# Substitutions in a nanobody against a Burkholderiales pilus assembly protein

The nanobody covers a surface made largely of loops and a short helical stretch on its target, a pilus assembly protein from Burkholderiales. In this patch, acidic side chains and arginines lie among exposed aromatic and aliphatic groups.

Target sequence: MLALISLTAMAVMRAAQGVDSVASGMRIQLQAQQAAELALRWCERQLLQPNPAVTVHEPPDTGAIWERFDAWSGSMVLAATVPVELLSGAALPAYLPQCLAERRVLPGGGEVVDVTARGFSQNYQPDGLGRTRLGAAAWSQSTVLLAPIEP

Starting nanobody: QVQLVESGGGLVQAGGSLRLACIASGRTFSRYTMAWFRQAPGKEREFVAAIGSLYGTTYYGESVKGRFTISRDNAKNTVYLQMNRLKPEDTAVYFCAAARLLSEYLDDPEEYAFWGQGTQVTVSS

The two are predicted to dock like this:
């Protein structure tokens, strides 16, 4: 039996200076959140597959991987990107939505997978220090309870 | 909780080099992105460099790129800043900082939860 437990989404909206109106800012933030949800749902579906395209990582003793800046950004990145085939629109965005799956053992021995996703507006542009220069970014997170497939 | 103590500051002539160290006490040093900031009198704190906790990815402010090198030694709970080709404009109090978990804006002091007391670096002309 596979069950999905959806935790409260963590939404961090980082919009560039120079958003021209409240309506434009809301559209950009919604784009980013929708992209994060797309990545989250894609990753969750991958975890239900016999041969998943998403690696379930084992976090180190020192803390969860999703909390670390260079899991998501920089010259080396651990997070996976959503396949371009899942994106709608006329042009391929520069920054594809990302996700990261990592194992967690519950008290009592059960296992869950924490899935964290990051999504971007179409026009998203960060600087090299992570600051949003244009557009917006958003985060979403869920916890998946996976029943083992027969060994 | 992380407590941070800087060392290695001092007086140096322009063109010289200096190596700062920041020793962390407390558990789980290796989980934090670590950074150096600096503050000259009458100015706001300026981002100098950061180093990630997963791959050790390094990041630099534009004014120090190519001259400064950040590194970390998780076995010694220490982060270093090697400062080469120092200029009078590098004169400042240098602070070590540890990022909040899930930090995104490396150059924003509000993204950092723990700070050292600072060490003075003075570069004479």
């Amino acid at each position: 039996m596979l069950a999905l437990i959806s935790l409260t989404a963590m939404a961090v909206m980082r919009a560039a200076q120079g958003v021209d109106s409240v309506a434009s800012g809301m559209r950009i933030q919604l784009q980013a959140q929708q992209a994060a949800e797309l990545a989250l749902r894609w990753c969750e579906r991958q975890l239900l597959q016999p041969n998943p395209a998403v690696t379930v990582h084992e976090p180190p003793d020192t803390g969860a991987i999703w909390e670390r800046f260079d899991a998501w950004s920089g010259s080396m990145v651990l997070a996976a990107t959503v396949p371009v085939e899942l994106l709608s629109g006329a042009a391929l965005p520069a920054y594809l939505p990302q996700c990261l799956a990592e194992r967690r053992v519950l008290p009592g021995g059960g296992e869950v997978v924490d899935v964290t996703a990051r999504g971007f507006s179409q026009n998203y542009q960060p600087d090299g220090l992570g600051r949003t220069r244009l557009g917006a970014a958003a985060w979403s997170q869920s916890t998946v309870l996976l029943a083992p497939i027969e060994p | 909780q992380v407590q941070l103590v800087e060392s290695g500051g001092g007086l140096v002539q322009a063109g010289g080099s200096l190596r700062l160290a920041c020793i962390a006490s407390g558990r789980t040093f290796s989980r934090y992105t670590m950074a150096w900031f600096r503050q000259a009198p009458g100015k706001e704190r300026e981002f100098v460099a950061a180093i990630g906790s997963l791959y050790g990815t390094t990041y630099y402010g534009e004014s120090v790129k190519g001259r400064f090198t950040i590194s970390r030694d998780n076995a010694k709970n220490t982060v270093y800043l090697q400062m080469n080709r120092l200029k009078p404009e590098d004169t400042a109090v240098y602070f070590c900082a540890a990022a909040r978990l899930l930090s995104e804006y490396l150059d924003d002091p509000e993204e950092y939860a723990f700070w050292g007391q600072g060490t003075q670096v003075t570069v004479s002309s």

Numbering is sequential along each chain and follows no antibody scheme. At the start, the nanobody's first binding loop, CDR1, meets target T62 and E67. CDR2 lies along target R68 to L78, and CDR3 reaches target R14, W66, E67, W139 and the loop around L129. All structures and outcomes are computed rather than measured, with the effect of each substitution inferred from how a model rates the predicted interface.

## 1. S30A

S30A in CDR1 is predicted to boost binding. The serine only grazes target T62 and R68, whereas alanine rests against T62. A small nonpolar side chain may suit the threonine's methyl group in this setting. The variant becomes the incumbent, the best design so far, on which the next step is built.

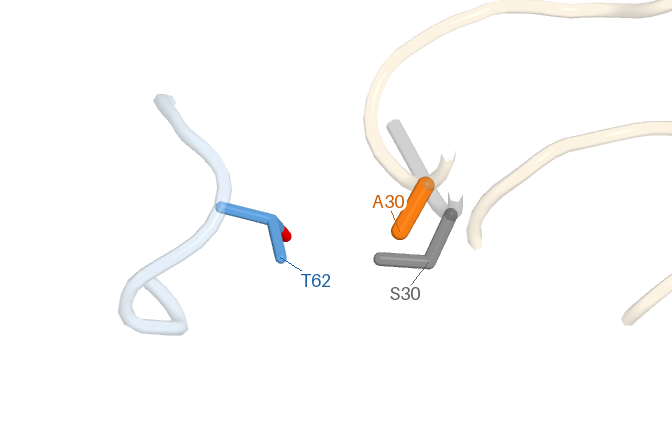
S30A beside target T62, with the old side chain in gray, the new one in orange and the target in blue. Each close-up shows one of several predicted models, with close polar atoms joined by dashes; the text follows the consensus of the predictions, so the two can differ.

## 2. R31M, Y105W and L106V

Together, R31M, Y105W and L106V are predicted to diminish binding sharply. In the incumbent, R31 of CDR1 forms a salt bridge with target E67. In CDR3, Y105 lies against target R14, G130 and R131 and hydrogen bonds to T132, while L106 holds target L129 through both packing and a backbone hydrogen bond.

Methionine removes the charge, tryptophan enlarges the ring and valine shortens the aliphatic side chain. The model cannot place the variant reliably, so the cause is unresolved, and the incumbent stays.

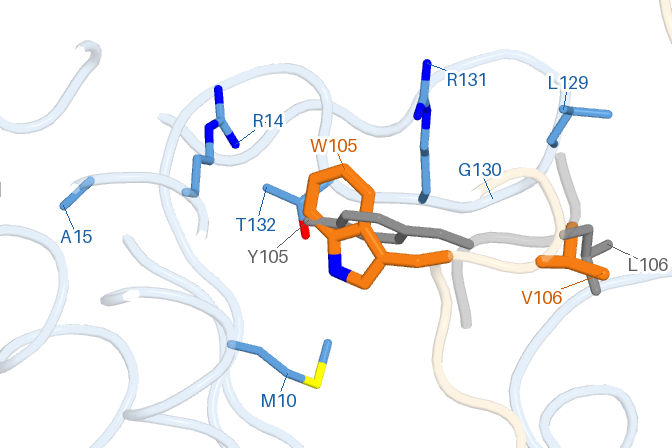
Y105W and L106V near target R14, L129, G130, R131 and T132.

## 3. R31Q, S53E and L101H

With R31Q, S53E and L101H, the nanobody is far less likely to bind, by the model. The incumbent's R31 and L101 both meet target E67, and its S53 makes a backbone hydrogen bond with target R68. Removing a positive charge and adding a negative one near target E67 and D70 is plausibly unfavorable, although no dependable structure emerges to show this. None of the substitutions is kept.

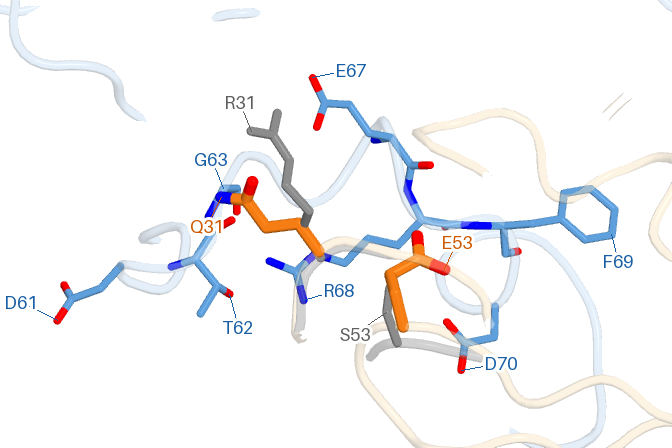
R31Q and S53E, laid onto the incumbent's pose, near target T62, E67, R68 and D70.

## 4. Y59H

Y59H alone is predicted to destabilize the complex severely. The CDR2 tyrosine leans on target L129, and with histidine the nanobody's position becomes uncertain. The smaller, more polar ring probably covers the leucine less well, which suggests a need for a large hydrophobic face here. The incumbent is unchanged.

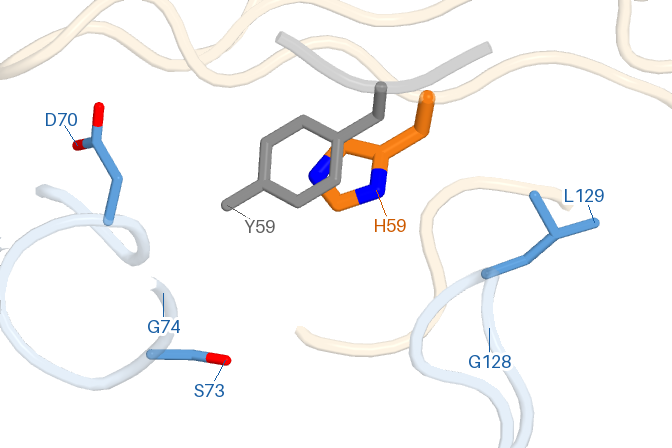
Y59H among target D70, S73, G74, G128 and L129.

## 5. S53T, Y59W and E111S

The combination of S53T, Y59W and E111S is predicted to diminish binding greatly. It adds a branch where the binder's S53 bonds to target R68, enlarges the ring beside target L129, and removes the CDR3 carboxylate that pairs with target R14. Without a trustworthy binding geometry, these effects cannot be separated. The set is dropped.

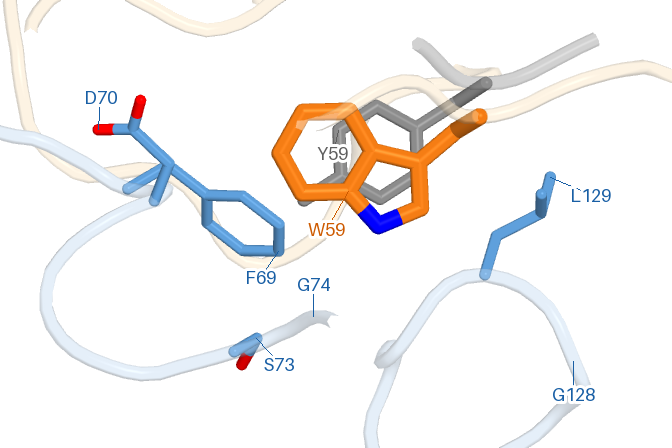
Y59W beside target F69, D70, S73 and L129.

## 6. G52R, Y55V and D108N

G52R, Y55V and D108N make the nanobody much less likely to bind, by the model. In the incumbent, G52 sits at the edge of target D70. The binder's Y55 makes a backbone hydrogen bond to that aspartate and covers target M76 and L78, and its D108 forms a salt bridge with target R131. An arginine may not fit where glycine was, but the variant has no reliable placement and no substitution is isolated. The incumbent stands.

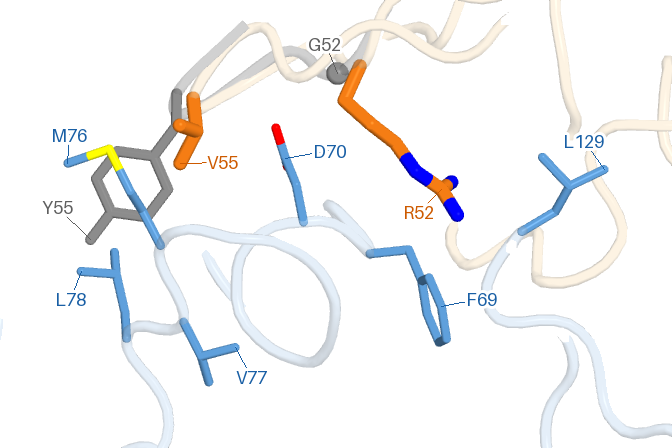
Y55V and G52R near target F69, D70, M76 and L78.

## 7. Y55D, Y105R and D107Q

Introducing Y55D, Y105R and D107Q is predicted to destabilize the complex strongly. The variant's orientation is unsettled, but in the incumbent's geometry the new aspartate would face hydrophobic target M76 and L78, and the new arginine would approach target R14 and R131. Glutamine would also remove the binder's D107 salt bridge to R131. Poorly placed charge is a reasonable explanation, and the substitutions are discarded.

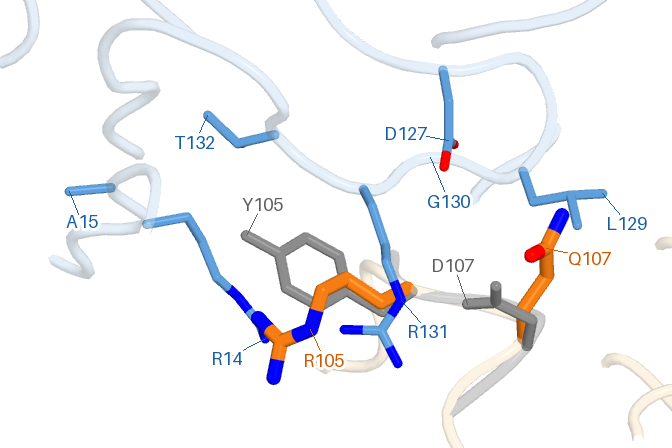
Y105R and D107Q, laid onto the incumbent's pose, near target R14, D127, L129 and R131.

## 8. R31Y, Y55F and Y105N

R31Y, Y55F and Y105N are jointly predicted to diminish binding by a wide margin. Y55F removes only a hydroxyl, whereas R31Y gives up the charge facing target E67 and Y105N gives up the ring against target G130 and R131. The latter two seem likelier causes, though the model finds no clear arrangement to check. The incumbent is retained.

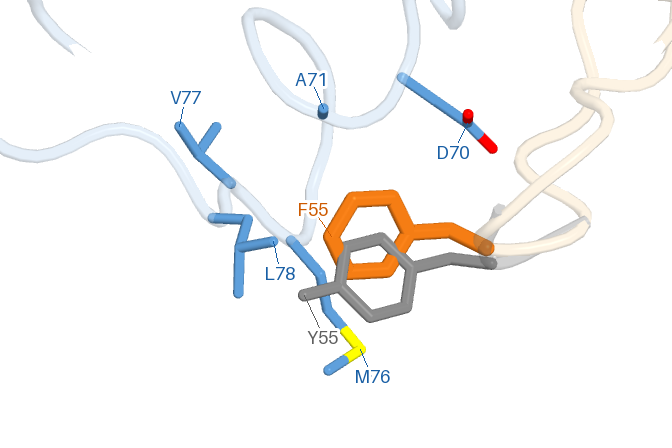
Y55F, laid onto the incumbent's pose, beside target D70, M76, V77 and L78.

## 9. S103A

By the model, S103A leaves the nanobody far less likely to bind. This CDR3 serine only brushes target E67 and F69, and alanine still brushes F69, so direct contacts explain little.

Elsewhere, the binder's E104 loses contact with target F69, its Y105 loses the hydrogen bond to target T132, and its D108 loses the salt bridge to target R131. Its R100 also nears the like charge of target R14, while its S53 and Y59 gain contacts with target D70 and F69, respectively. The serine may help shape CDR3, and it is kept.

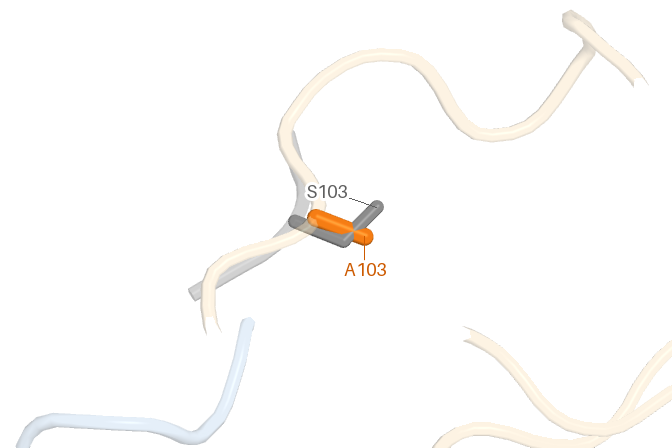
S103A in the nanobody, with no target residue close enough to be drawn.

## 10. L102E, S103T and L106Y

L102E, S103T and L106Y, all in CDR3, are predicted to destabilize the complex greatly. The incumbent's L102 nestles against target W66 and W139 and shares a backbone hydrogen bond with target E67. A carboxylate would seem ill suited to these aromatic and acidic neighbors, and tyrosine might crowd target L129. Both ideas remain conjecture because the variant cannot be positioned with confidence. The incumbent stays.

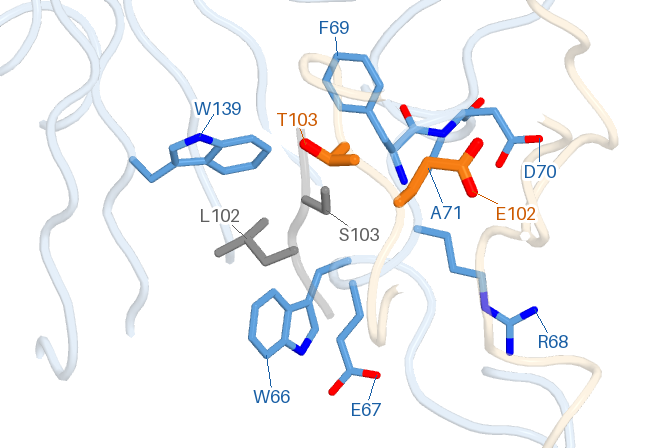
L102E and S103T, laid onto the incumbent's pose, near target W66, E67, F69 and W139.

## 11. Y55V, Y59W and L102F

Y55V, Y59W and L102F together are predicted to boost binding. The binder's V55 keeps the backbone hydrogen bond to target D70 and now rests on that residue in place of M76 and L78. Its W59 spreads across target F69 and D70 as well as L129, and its F102 preserves the contacts with target W66, W139 and E67. The binder's L54 and L106 gain contacts with target I65 and F69, respectively, while its T57 eases away from target D70 and its Y105 loses the bond to target T132.

Larger aromatic faces plausibly cover the hydrophobic patches better, but no single substitution can be credited. Y55V and Y59W are tolerated here, which points to their companions, or to the combinations, in steps 5 and 6. This variant, still carrying A30, becomes the incumbent.

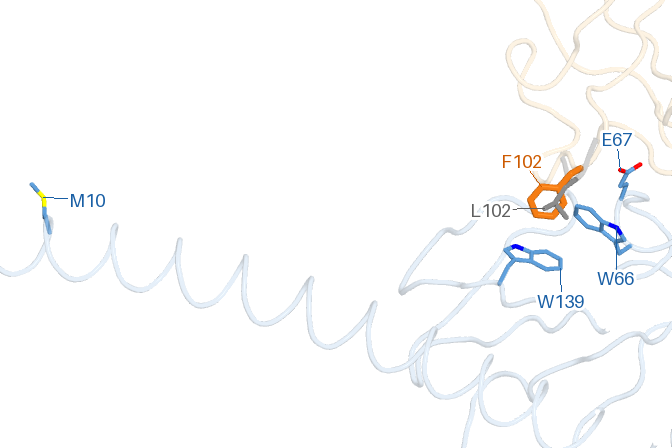
L102F beside target M10, W66, E67 and W139.

## 12. G56H, T57Y and L101F

With G56H, T57Y and L101F, the design is much less likely to bind, by the model. The incumbent's G56 makes a backbone hydrogen bond to target D70, its T57 skims target D70 and G74 to M76, and its L101 touches target E67. All the replacements are bulkier, so crowding is possible, although no reliable complex is available to locate it. The set is rejected.

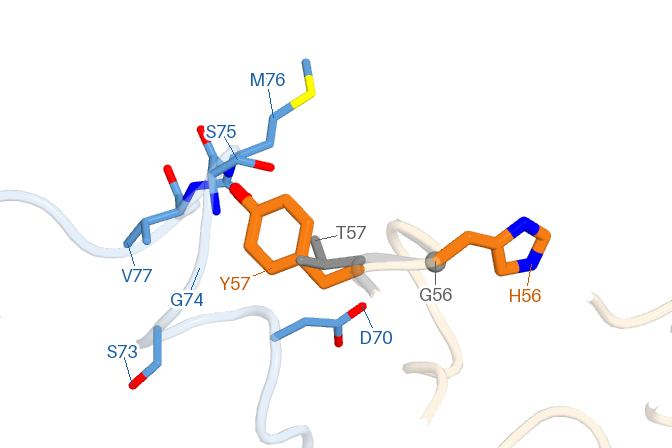
T57Y and G56H, laid onto the incumbent's pose, near target D70, G74, S75 and M76.

## 13. A30V, W59Y and Y105F

A30V, W59Y and Y105F are predicted to diminish binding steeply. The binder's V30 still meets target T62, and its F105 still meets target G130 and R131. The restored Y59 keeps target F69 and L129 but trades contact with D70 for a hydrogen bond to the S73 backbone.

Target E67 loses both its salt bridge with binder R31 and its backbone bond with binder F102. These indirect losses may outweigh new contacts from binder L54 to target D70 and from binder D107 to target R131. The substitution responsible is unclear, and the incumbent remains.

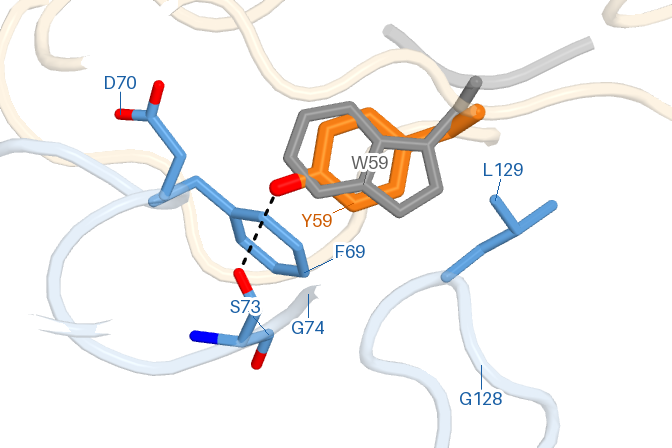
W59Y beside target F69, D70, S73 and L129.

## 14. D108H

D108H in CDR3 is predicted to destabilize the complex severely. The aspartate forms a salt bridge with target R131, and the histidine variant has no well-defined placement. The cause could be the bulkier ring or an effect of the lost charge on the loop, so the result does not show that the bridge itself is essential. D108 is kept.

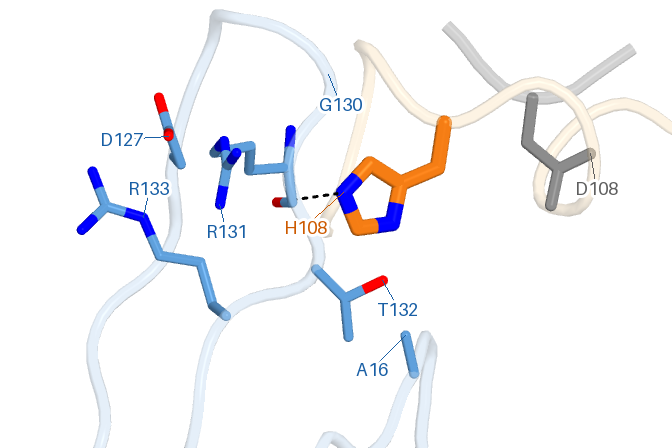
D108H near target D127, R131, T132 and R133.

## 15. G56N

G56N makes the nanobody less likely to bind, by the model. The backbone hydrogen bond to target D70 persists, so the contacts do not explain the decline. Glycine may accommodate the bend of CDR2 more easily than a residue with a side chain, and it stays in the incumbent.

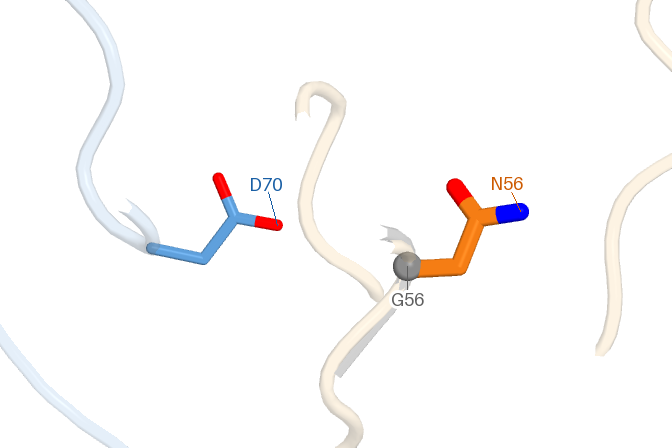
G56N beside target D70.

## 16. D107K

The charge reversal D107K is predicted to diminish binding drastically. The CDR3 aspartate touches target L129 and pairs with R131, while lying close to the like charge of target D127. Lysine could in principle complement D127, but the model reaches no dependable arrangement. A long, positive side chain may be poorly tolerated beside target R131. The incumbent is unchanged.

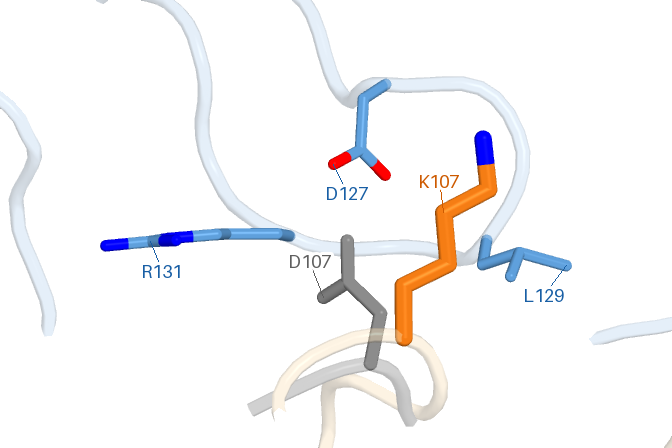
D107K among target D127, L129 and R131.

## 17. A30S, L101P and D107A

A30S, L101P and D107A are predicted to stabilize the complex. The binder's restored S30 now hydrogen bonds to target D61, and its P101 keeps the contact with target E67. Its A107 only grazes target L129, giving up both the R131 salt bridge and the repulsion from D127. The binder's D108 also loses its bridge to target R131, and its R31 moves from target T62 to G63. Its L54 and Y105 gain contacts with target P60 and L129, respectively.

Relief of repulsion, a CDR3 stiffened by proline and the new hydrogen bond could each contribute, but none is isolated. All three substitutions are carried forward.

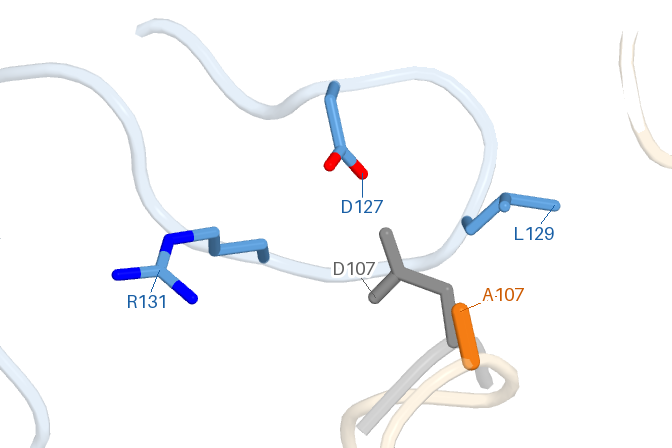
D107A among target D127, L129 and R131.

## The resulting design

The step 17 variant is the best overall. By the model, it is far more likely to bind than the starting nanobody, and its interface is predicted with confidence. With position 30 back to serine, it differs from the start by Y55V, Y59W, L101P, L102F and D107A.

Final nanobody: QVQLVESGGGLVQAGGSLRLACIASGRTFSRYTMAWFRQAPGKEREFVAAIGSLVGTTWYGESVKGRFTISRDNAKNTVYLQMNRLKPEDTAVYFCAAARPFSEYLADPEEYAFWGQGTQVTVSS

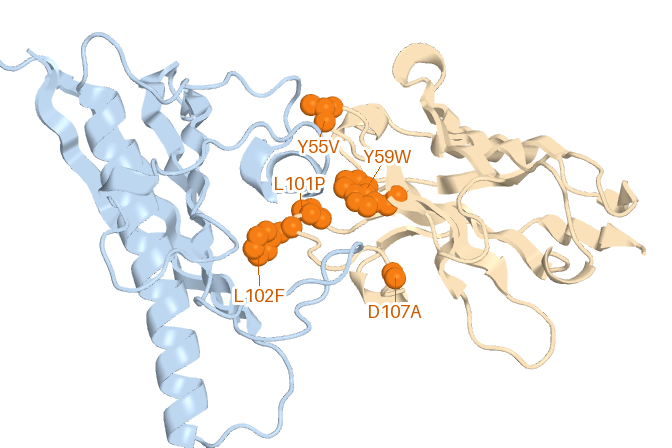
The whole final complex, with the target in pale blue, the nanobody in pale orange and the side chains that differ from the start as orange spheres.

## What this target wants from a binder

The predictions favor a CDR2 whose residues 53 to 56 make backbone hydrogen bonds with target D70, with leucine at 54 and glycine at 56. They also favor covering the target's exposed hydrophobic groups. A large aromatic at binder position 59 and leucine at 106 lie over target F69 and L129, with framework F47 also meeting L129. A hydrophobic residue at binder position 102 faces target W66 and W139, and tyrosine at 105 lies against target L129 and R131.

The salt bridges that persist join binder R31 to target E67 and binder E104 to target R14, although neither binder residue is varied alone. Those to target R131 appear dispensable in the best design. Small residues are accommodated at binder positions 30 and 107, as are valine at 55 and proline at 101.

Single substitutions argue against histidine at binder positions 59 and 108, alanine at 103, lysine at 107 and, less strongly, asparagine at 56. With less certainty, the combined substitutions suggest that the predictions disfavor charges facing the hydrophobic patches and added bulk at binder positions 52, 56 and 57, where CDR2 passes close to target D70.